User: A lone tryptophan sits just past a short strand in this site on a BrnT family toxin. What does a minibinder need to hold on there?

Target: MRPKHCLIDKGSSMAYIADMEFEWDETKNEACLRERGFDFAYVLKAFVDPDRLVRKDHRWDYGEDRFQLMGVVEERVFVVIYTVRKRAVRIISARKANSREVTQYENNASES

Starting binder: QPKYRRSGKDRVTFEDFVWMAIGDMGASLKTLESFLRWALEVEGLSPEAQEEALRELRRLYPRVKEEVRNQ

Folding the sequences together gives this model.
């Protein structure tokens, strides 16, 4: 962690961004690293892709909504499944995009 | 190798995320605002709370960018 600059300021309402975080199940994270060669912290970079595609994951039928993000990390498209909770983005799973998904991603980027 | 992997820890703060986004990827303020706005809207924050959080990001961004340049 680089600077000691903290977003928390007792005289302001900056607490929102200071309390936000990305989180995950560490057992799933370790399995992803072991089985796929990357961990969830690595794929956080996909969230900064300006051409990322985000949609609701309709395969999920339990209470909270899940979202699918397709985004590029180091010139490779990843698919990240996540949910949004109070002050958190929770990573559920991550993998490399298949060829059909890469094509879908590329078609969307070319239309911009 | 991923820079933000933490032994025994299952989270990354948004501040650390912003550092990675700017320092490692050169992310623009516009890109970070777009992501933050989406996340806050999905969470269901009021428009006033969303604007406050975006204001916080706008104050953070130049400080982090300057720090990255001074390395």
């Amino acid at each position: 962690m680089r600077p000691k600059h903290c977003l928390i300021d007792k005289g302001s309402s900056m607490a929102y961004i200071a309390d936000m975080e990305f989180e995950w199940d560490e057992t799933k994270n370790e399995a992803c690293l072991r089985e796929r060669g990357f961990d969830f912290a690595y794929v956080l970079k996909a969230f900064v892709d300006p051409d990322r595609l985000v949609r609701k994951d309709h395969r999920w039928d339990y209470g909270e909504d899940r979202f699918q993000l397709m985004g590029v990390v180091e010139e490779r498209v990843f698919v990240v499944i996540y949910t949004v909770r109070k002050r958190a983005v929770r990573i559920i799973s991550a993998r490399k995009a298949n060829s059909r998904e890469v094509t879908q991603y590329e078609n969307n980027a070319s239309e911009s | 190798q991923p820079k933000y992997r933490r032994s025994g820890k299952d989270r990354v703060t948004f501040e650390d995320f912003v550092w990675m986004a700017i320092g490692d990827m050169g992310a623009s303020l516009k890109t970070l605002e777009s992501f933050l706005r989406w996340a806050l809207e999905v969470e269901g924050l009021s428009p006033e709370a969303q604007e406050e959080a975006l204001r916080e990001l706008r104050r953070l961004y130049p400080r982090v960018k300057e720090e990255v340049r001074n390395q």

Model: The starting binder pairs its backbone with the target's, from Met20 to that tryptophan, Trp24, and its helices cover a hydrophobic surface that includes target Phe22, Leu44, Phe47 and Val48. All structures and binding effects here are computed, and only experiments could confirm them.

User: Binder Glu56, in the third helix, rests against target Met14 and Ile17. What does glutamate 56 to glutamine do?

Model: Predicted affinity rises, and this variant becomes the reference, the design that further mutations build on and are compared with. Glutamine keeps the same neighbours, so a neutral amide may simply suit them better. Elsewhere, binder Lys9 gains a backbone hydrogen bond to target Trp24, and binder Glu43 a salt bridge to target Arg87.

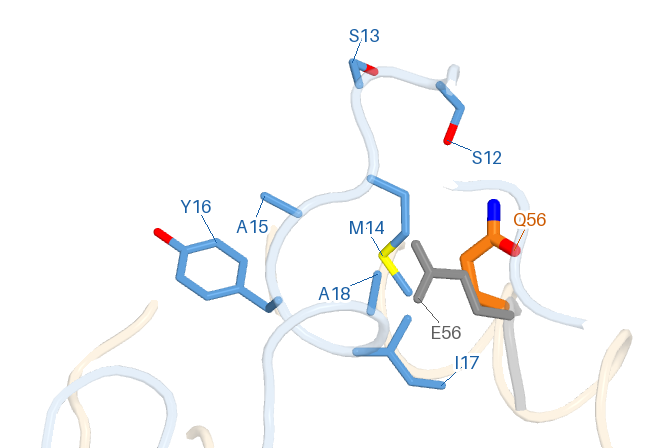
Glutamate 56 to glutamine, with the old side chain gray, the new one orange, and target residues, including Met14 and Ile17, blue. These views use one predicted model apiece and draw its polar contacts as dashes; some don't hold up in repeat predictions, and the text doesn't count them.

User: On the binder's strand, Val12 pairs with target Phe22 and touches Trp24 and Leu44. What about valine 12 to lysine?

Model: Predicted affinity holds steady, so valine stays. The backbone pairing survives, and lysine's hydrocarbon stem probably stands in for valine against the same residues.

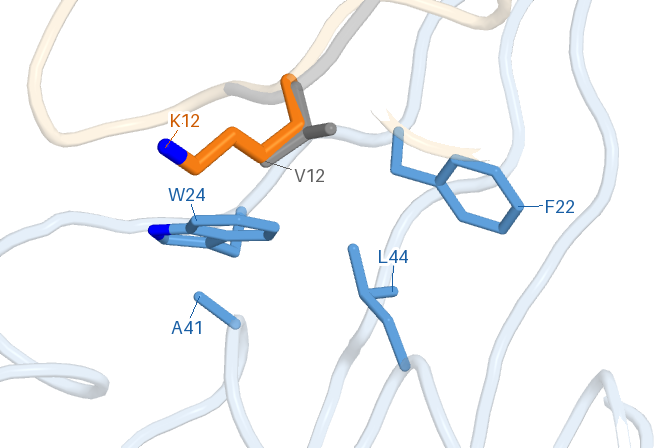
Valine 12 to lysine, beside target Phe22, Trp24 and Leu44.

User: And leucine 36 to phenylalanine, where the second helix meets target Met20?

Model: Predicted affinity falls, and leucine is kept. The ring meets target Ile17 instead, and the binder shifts, losing contacts with target Leu44, Phe47 and Val48. It may be too bulky for the original fit.

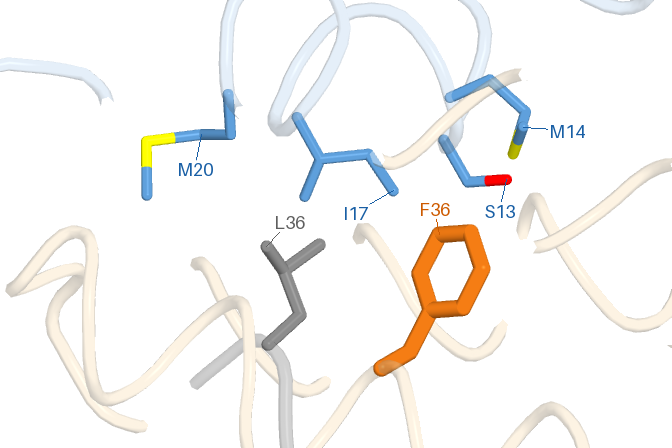
Leucine 36 to phenylalanine, near target Ile17 and Met20.

User: In that helix, Ala39 only grazes target Met20 and Val84. How does alanine 39 to isoleucine fare?

Model: It raises predicted affinity and joins Gln56 in the reference. Isoleucine settles against target Val84 and Val89, apparently filling hydrophobic space that a methyl group leaves open.

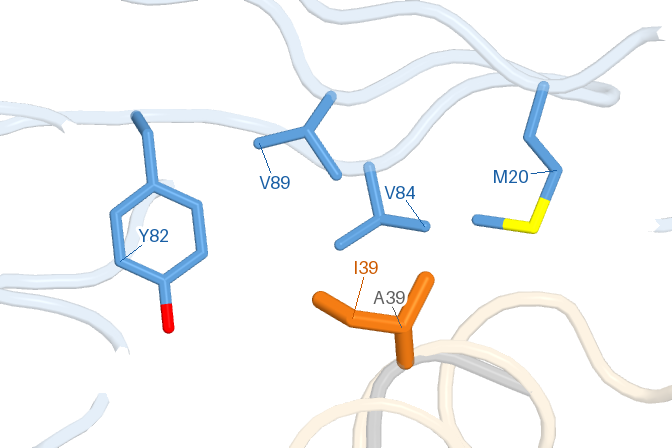
Alanine 39 to isoleucine, among target Met20, Val84 and Val89.

User: One variant combines arginine 5 to lysine, serine 34 to alanine and valine 42 to glutamate. Binder Arg5 has no lasting target partner, Ser34 hydrogen-bonds to target Arg52, and binder Val42 touches target Phe67 and Val84. What happens?

Model: Predicted affinity falls, so none is kept. Lys5 stays unengaged, Ala34 loses the hydrogen bond, and Glu42 keeps valine's neighbours but brings negative charge near target Asp65. The lost bond or the repulsion could be responsible; this variant cannot separate them.

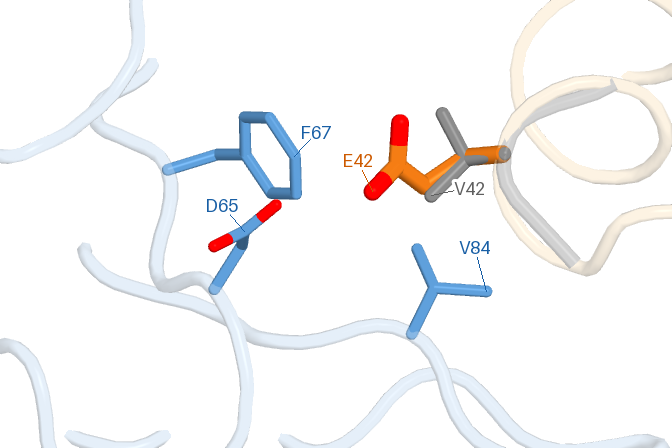
Valine 42 to glutamate, with target Asp65, Phe67 and Val84.

User: Binder Asp10, in a loop, pairs with the backbone of target Trp24 and lies against Glu26. What comes of aspartate 10 to asparagine?

Model: There is little change in predicted affinity, and the reference stands. Asparagine keeps those contacts and adds a hydrogen bond to the Trp24 backbone, which may merely replace one with water.

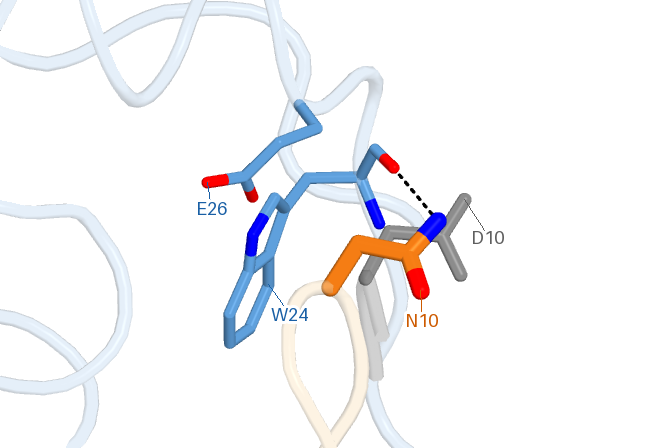
Aspartate 10 to asparagine, beside target Trp24 and Glu26.

User: What about tryptophan 38 to histidine? That second-helix ring covers target Val54, Phe67 and Tyr82.

Model: Predicted affinity is about level, leaving the reference as it is. Histidine gives up Val54 but still touches both aromatic residues and hydrogen-bonds to Tyr82, plausibly an even trade.

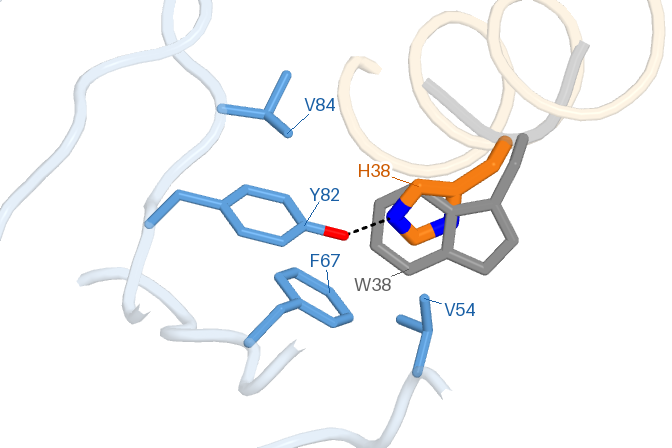
Tryptophan 38 to histidine, with target Val54, Phe67 and Tyr82.

User: In the loop after that helix, Leu45 leans on target Tyr16. What follows from leucine 45 to tyrosine?

Model: A fall in predicted affinity, so leucine remains. Tyrosine leaves Tyr16 for target Ser13, Met14 and Ala15, and hydrogen-bonds to the backbones of Met14 and Lys86. Binder Glu43 meanwhile loses its bond to the target Arg87 backbone. The displaced contacts may be worth more than the new ones.

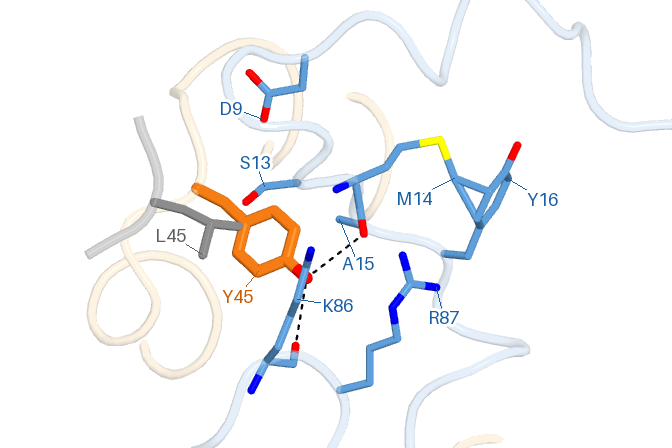
Leucine 45 to tyrosine, near target Ser13, Met14, Ala15, Tyr16 and Lys86.

User: And leucine 60 to methionine, where the third helix touches target Leu7 and Ile8?

Model: Predicted affinity hardly moves, and the mutation is left out. Methionine turns to target Ile17, seemingly exchanging one hydrophobic patch for a comparable one.

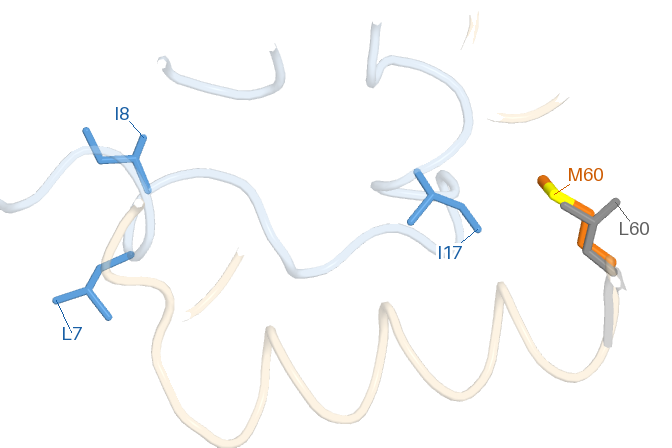
Leucine 60 to methionine, with target Leu7, Ile8 and Ile17.

User: Arg11 on the binder's strand lies across target Glu21 and Glu23, forming a salt bridge with Glu21. What does arginine 11 to isoleucine do?

Model: Predicted affinity falls, so arginine stays. Isoleucine touches Glu21 but cannot form the bridge, and binder Asp10 now sits near the like-charged target Glu26. This acidic edge probably favors a positive partner.

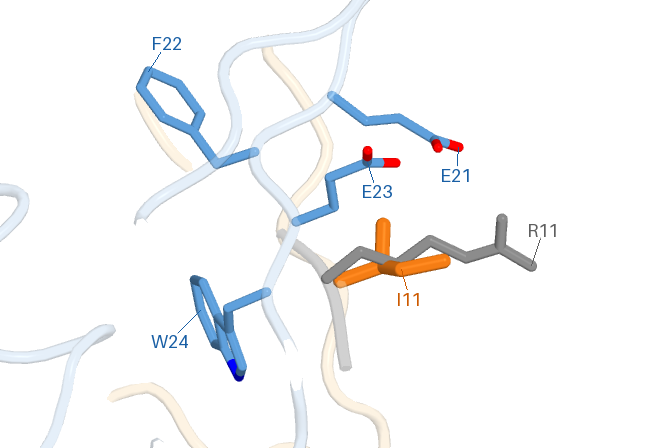
Arginine 11 to isoleucine, opposite target Glu21 and Glu23.

User: Ala53, in the third helix, just brushes target Tyr16 and Ile17. How about alanine 53 to glycine?

Model: The variant roughly matches the reference in predicted affinity and is not adopted. Glycine has only glancing contact with target Ala15 and Ile17, and the missing methyl seems to contribute little.

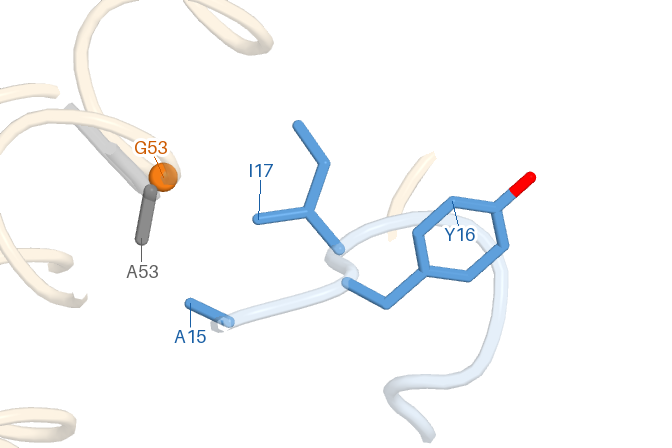
Alanine 53 to glycine, near target Ala15, Tyr16 and Ile17.

User: Glu43, in the second helix, touches target Lys86 and hydrogen-bonds to the Arg87 backbone. What happens with glutamate 43 to valine?

Model: Glutamate keeps its place, because predicted affinity falls. Valine only skims target Tyr16 and Val84 through Lys86. It likely lacks both the reach and the polar tip to engage this basic loop.

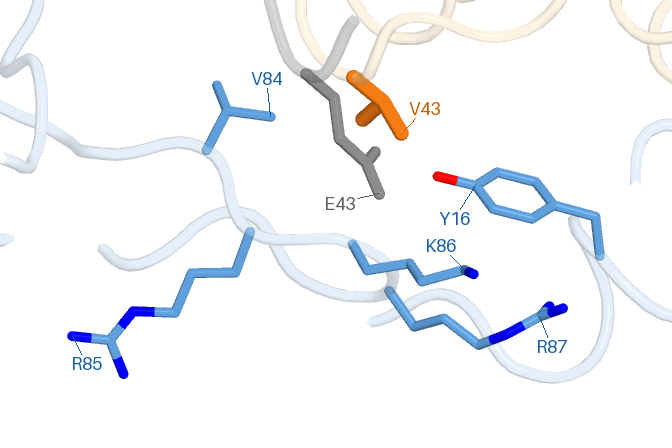
Glutamate 43 to valine, with target Tyr16 and Val84 through Arg87.

User: In the current reference, binder Leu36 touches target Ile17 and Met20. What about leucine 36 to arginine?

Model: Predicted affinity falls, and the mutation is dropped. Arginine finds no stable partner, and the binder shifts, separating its Phe14 from target Ile17 and its Phe17 from target Phe47. Together with the phenylalanine result, this suggests that both size and hydrophobicity matter here.

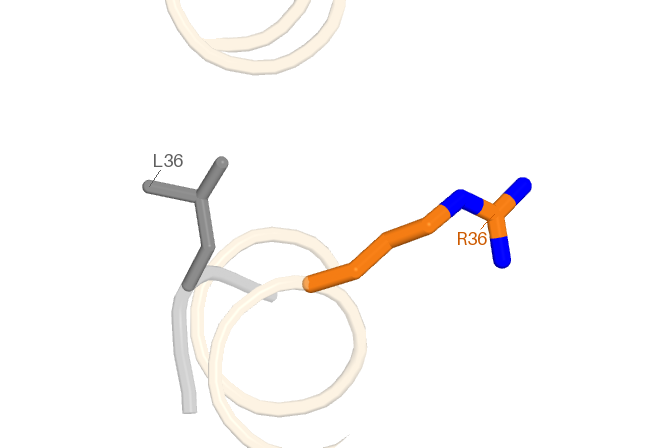
Leucine 36 to arginine, with the old binder laid onto the new pose and no target residue close enough to draw.

User: Suppose arginine 11 to glutamine, leucine 36 to valine and glutamate 43 to glutamine come together. The originals meet the target's acidic strand, its Ile17 and Met20, and its basic loop, respectively.

Model: Predicted affinity falls steeply, and none carries forward. Gln11 loses the salt bridge, Val36 has no lasting target contact, and Gln43 moves its hydrogen bonding to the backbones of target Arg85 and Lys86. The losses may add up, but their individual shares are unknown.

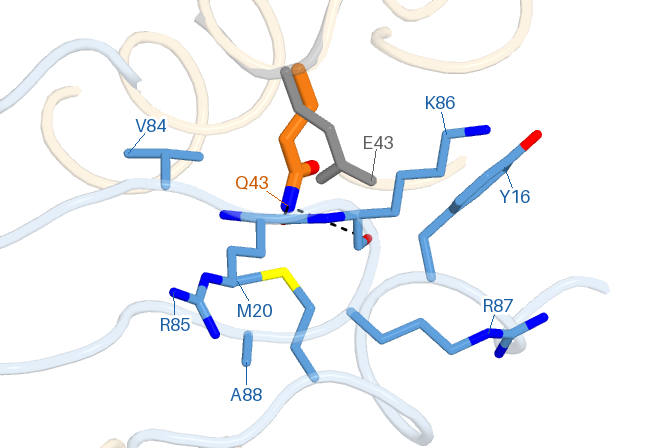
Glutamate 43 to glutamine, beside target Val84, Arg85, Lys86 and Arg87.

User: What about aspartate 10 to asparagine, phenylalanine 35 to leucine and tryptophan 38 to histidine together? Phe35, in the second helix, touches target Phe22 and Phe47, while the other two have the contacts described earlier.

Model: Predicted affinity rises, and all three enter the reference. Leu35 lies against target Phe47 and Arg52, Asn10 adds its bond to the target Trp24 backbone, and His38 bonds to target Tyr82. The mutations at 10 and 38 each make little difference alone, so the gain could come from Leu35 or from the combination. No variant isolates Leu35.

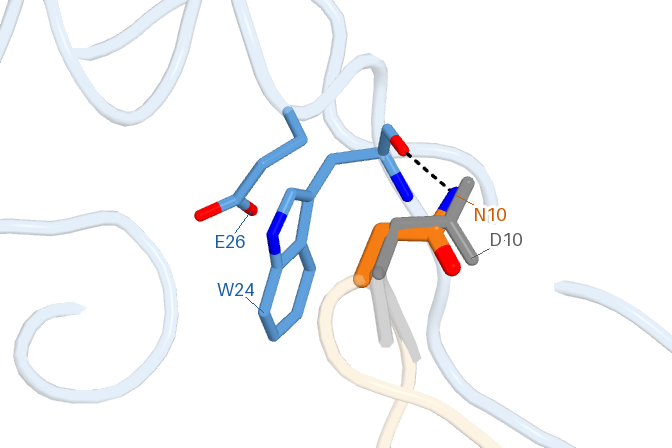
Aspartate 10 to asparagine within the combined variant, with target Trp24 and Glu26.

User: Met25, in the first helix, rests on target Lys45 and Val48. What does methionine 25 to isoleucine change?

Model: Very little in predicted affinity, so methionine stays. Isoleucine reaches the same residues, suggesting that either hydrophobic shape serves.

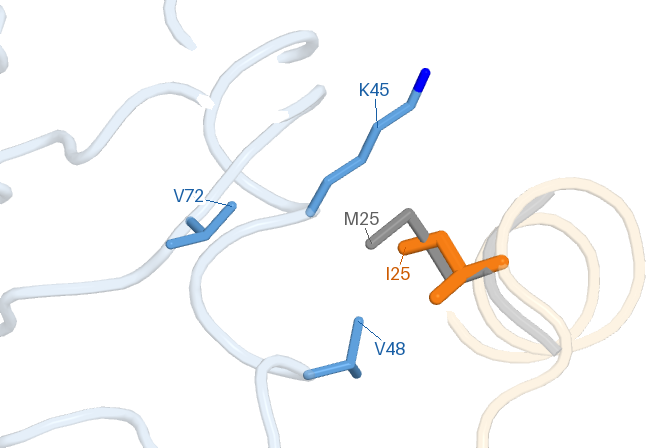
Methionine 25 to isoleucine, near target Lys45 and Val48.

User: Binder Arg11 now forms salt bridges with target Glu21 and Glu23. How does arginine 11 to lysine compare?

Model: Predicted affinity is similar, and arginine is retained. Lysine touches both glutamates and bridges to Glu21. Set beside the isoleucine result, this points to positive charge mattering more than arginine's particular shape.

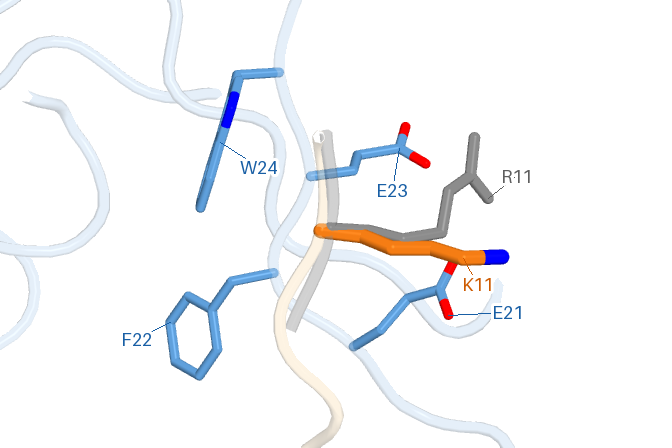
Arginine 11 to lysine, opposite target Glu21 and Glu23.

User: And glutamate 67 to aspartate, where the third helix forms a salt bridge with target Lys4?

Model: Predicted affinity is essentially unchanged, and the reference keeps glutamate. The shorter side chain loses the contact, so this probably exposed bridge seems to add little.

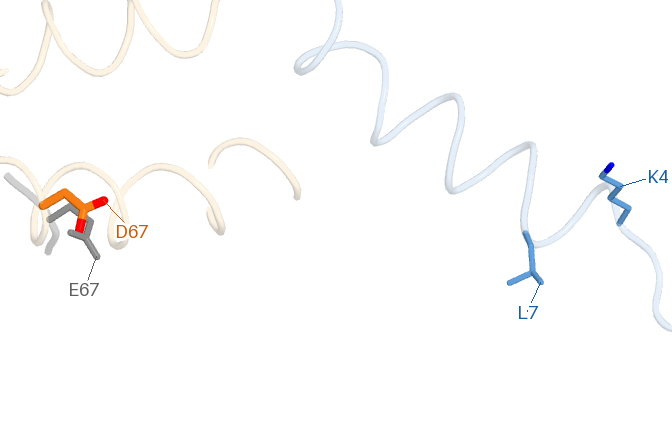
Glutamate 67 to aspartate, near target Lys4 and Leu7.

User: Which design comes out best, and what does this target want?

Model: The best overall is: QPKYRRSGKNRVTFEDFVWMAIGDMGASLKTLESLLRHILEVEGLSPEAQEEALRQLRRLYPRVKEEVRNQ

It carries Asn10, Leu35, His38, Ile39 and Gln56, and its predicted affinity is far above that of the starting binder, with a confidently modelled interface.

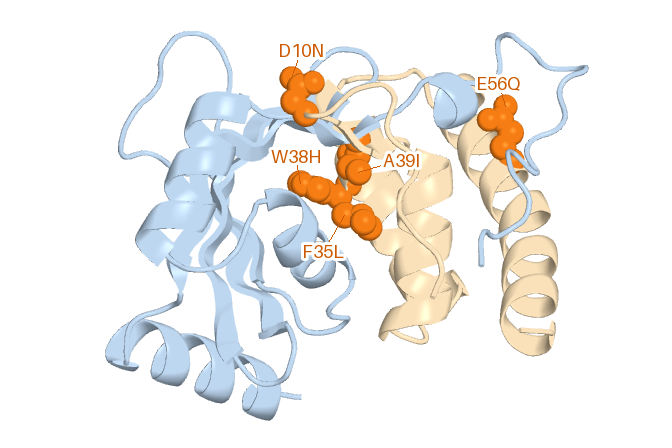
The whole final complex, with the target pale blue, the binder pale orange, and side chains that differ from the start as orange spheres.

The predictions favor a binder whose residues 10, 12 and 14 pair with the backbone of target Trp24, Phe22 and Met20, with a positive side chain at 11 facing the target's glutamates. Binder Phe14 and Phe17 supply hydrophobic contact, though no variant tests them.

Along the second helix, they favor leucine at 36 against target Ile17 and Met20, isoleucine over alanine at 39, and glutamate at 43 reaching the basic loop. Beyond it, they prefer leucine at 45 against target Tyr16 and neutral glutamine at 56. Binder Asn10, Leu35 and His38 are supported as a set, while positions 12, 25, 53, 60 and 67 tolerate the mutations tried.

They argue against an aromatic or positively charged residue at 36, loss of charge at 11, a short nonpolar side chain at 43 and tyrosine at 45. Less certainly, they discourage removing the hydroxyl at 34 or placing an acid at 42, next to target Asp65.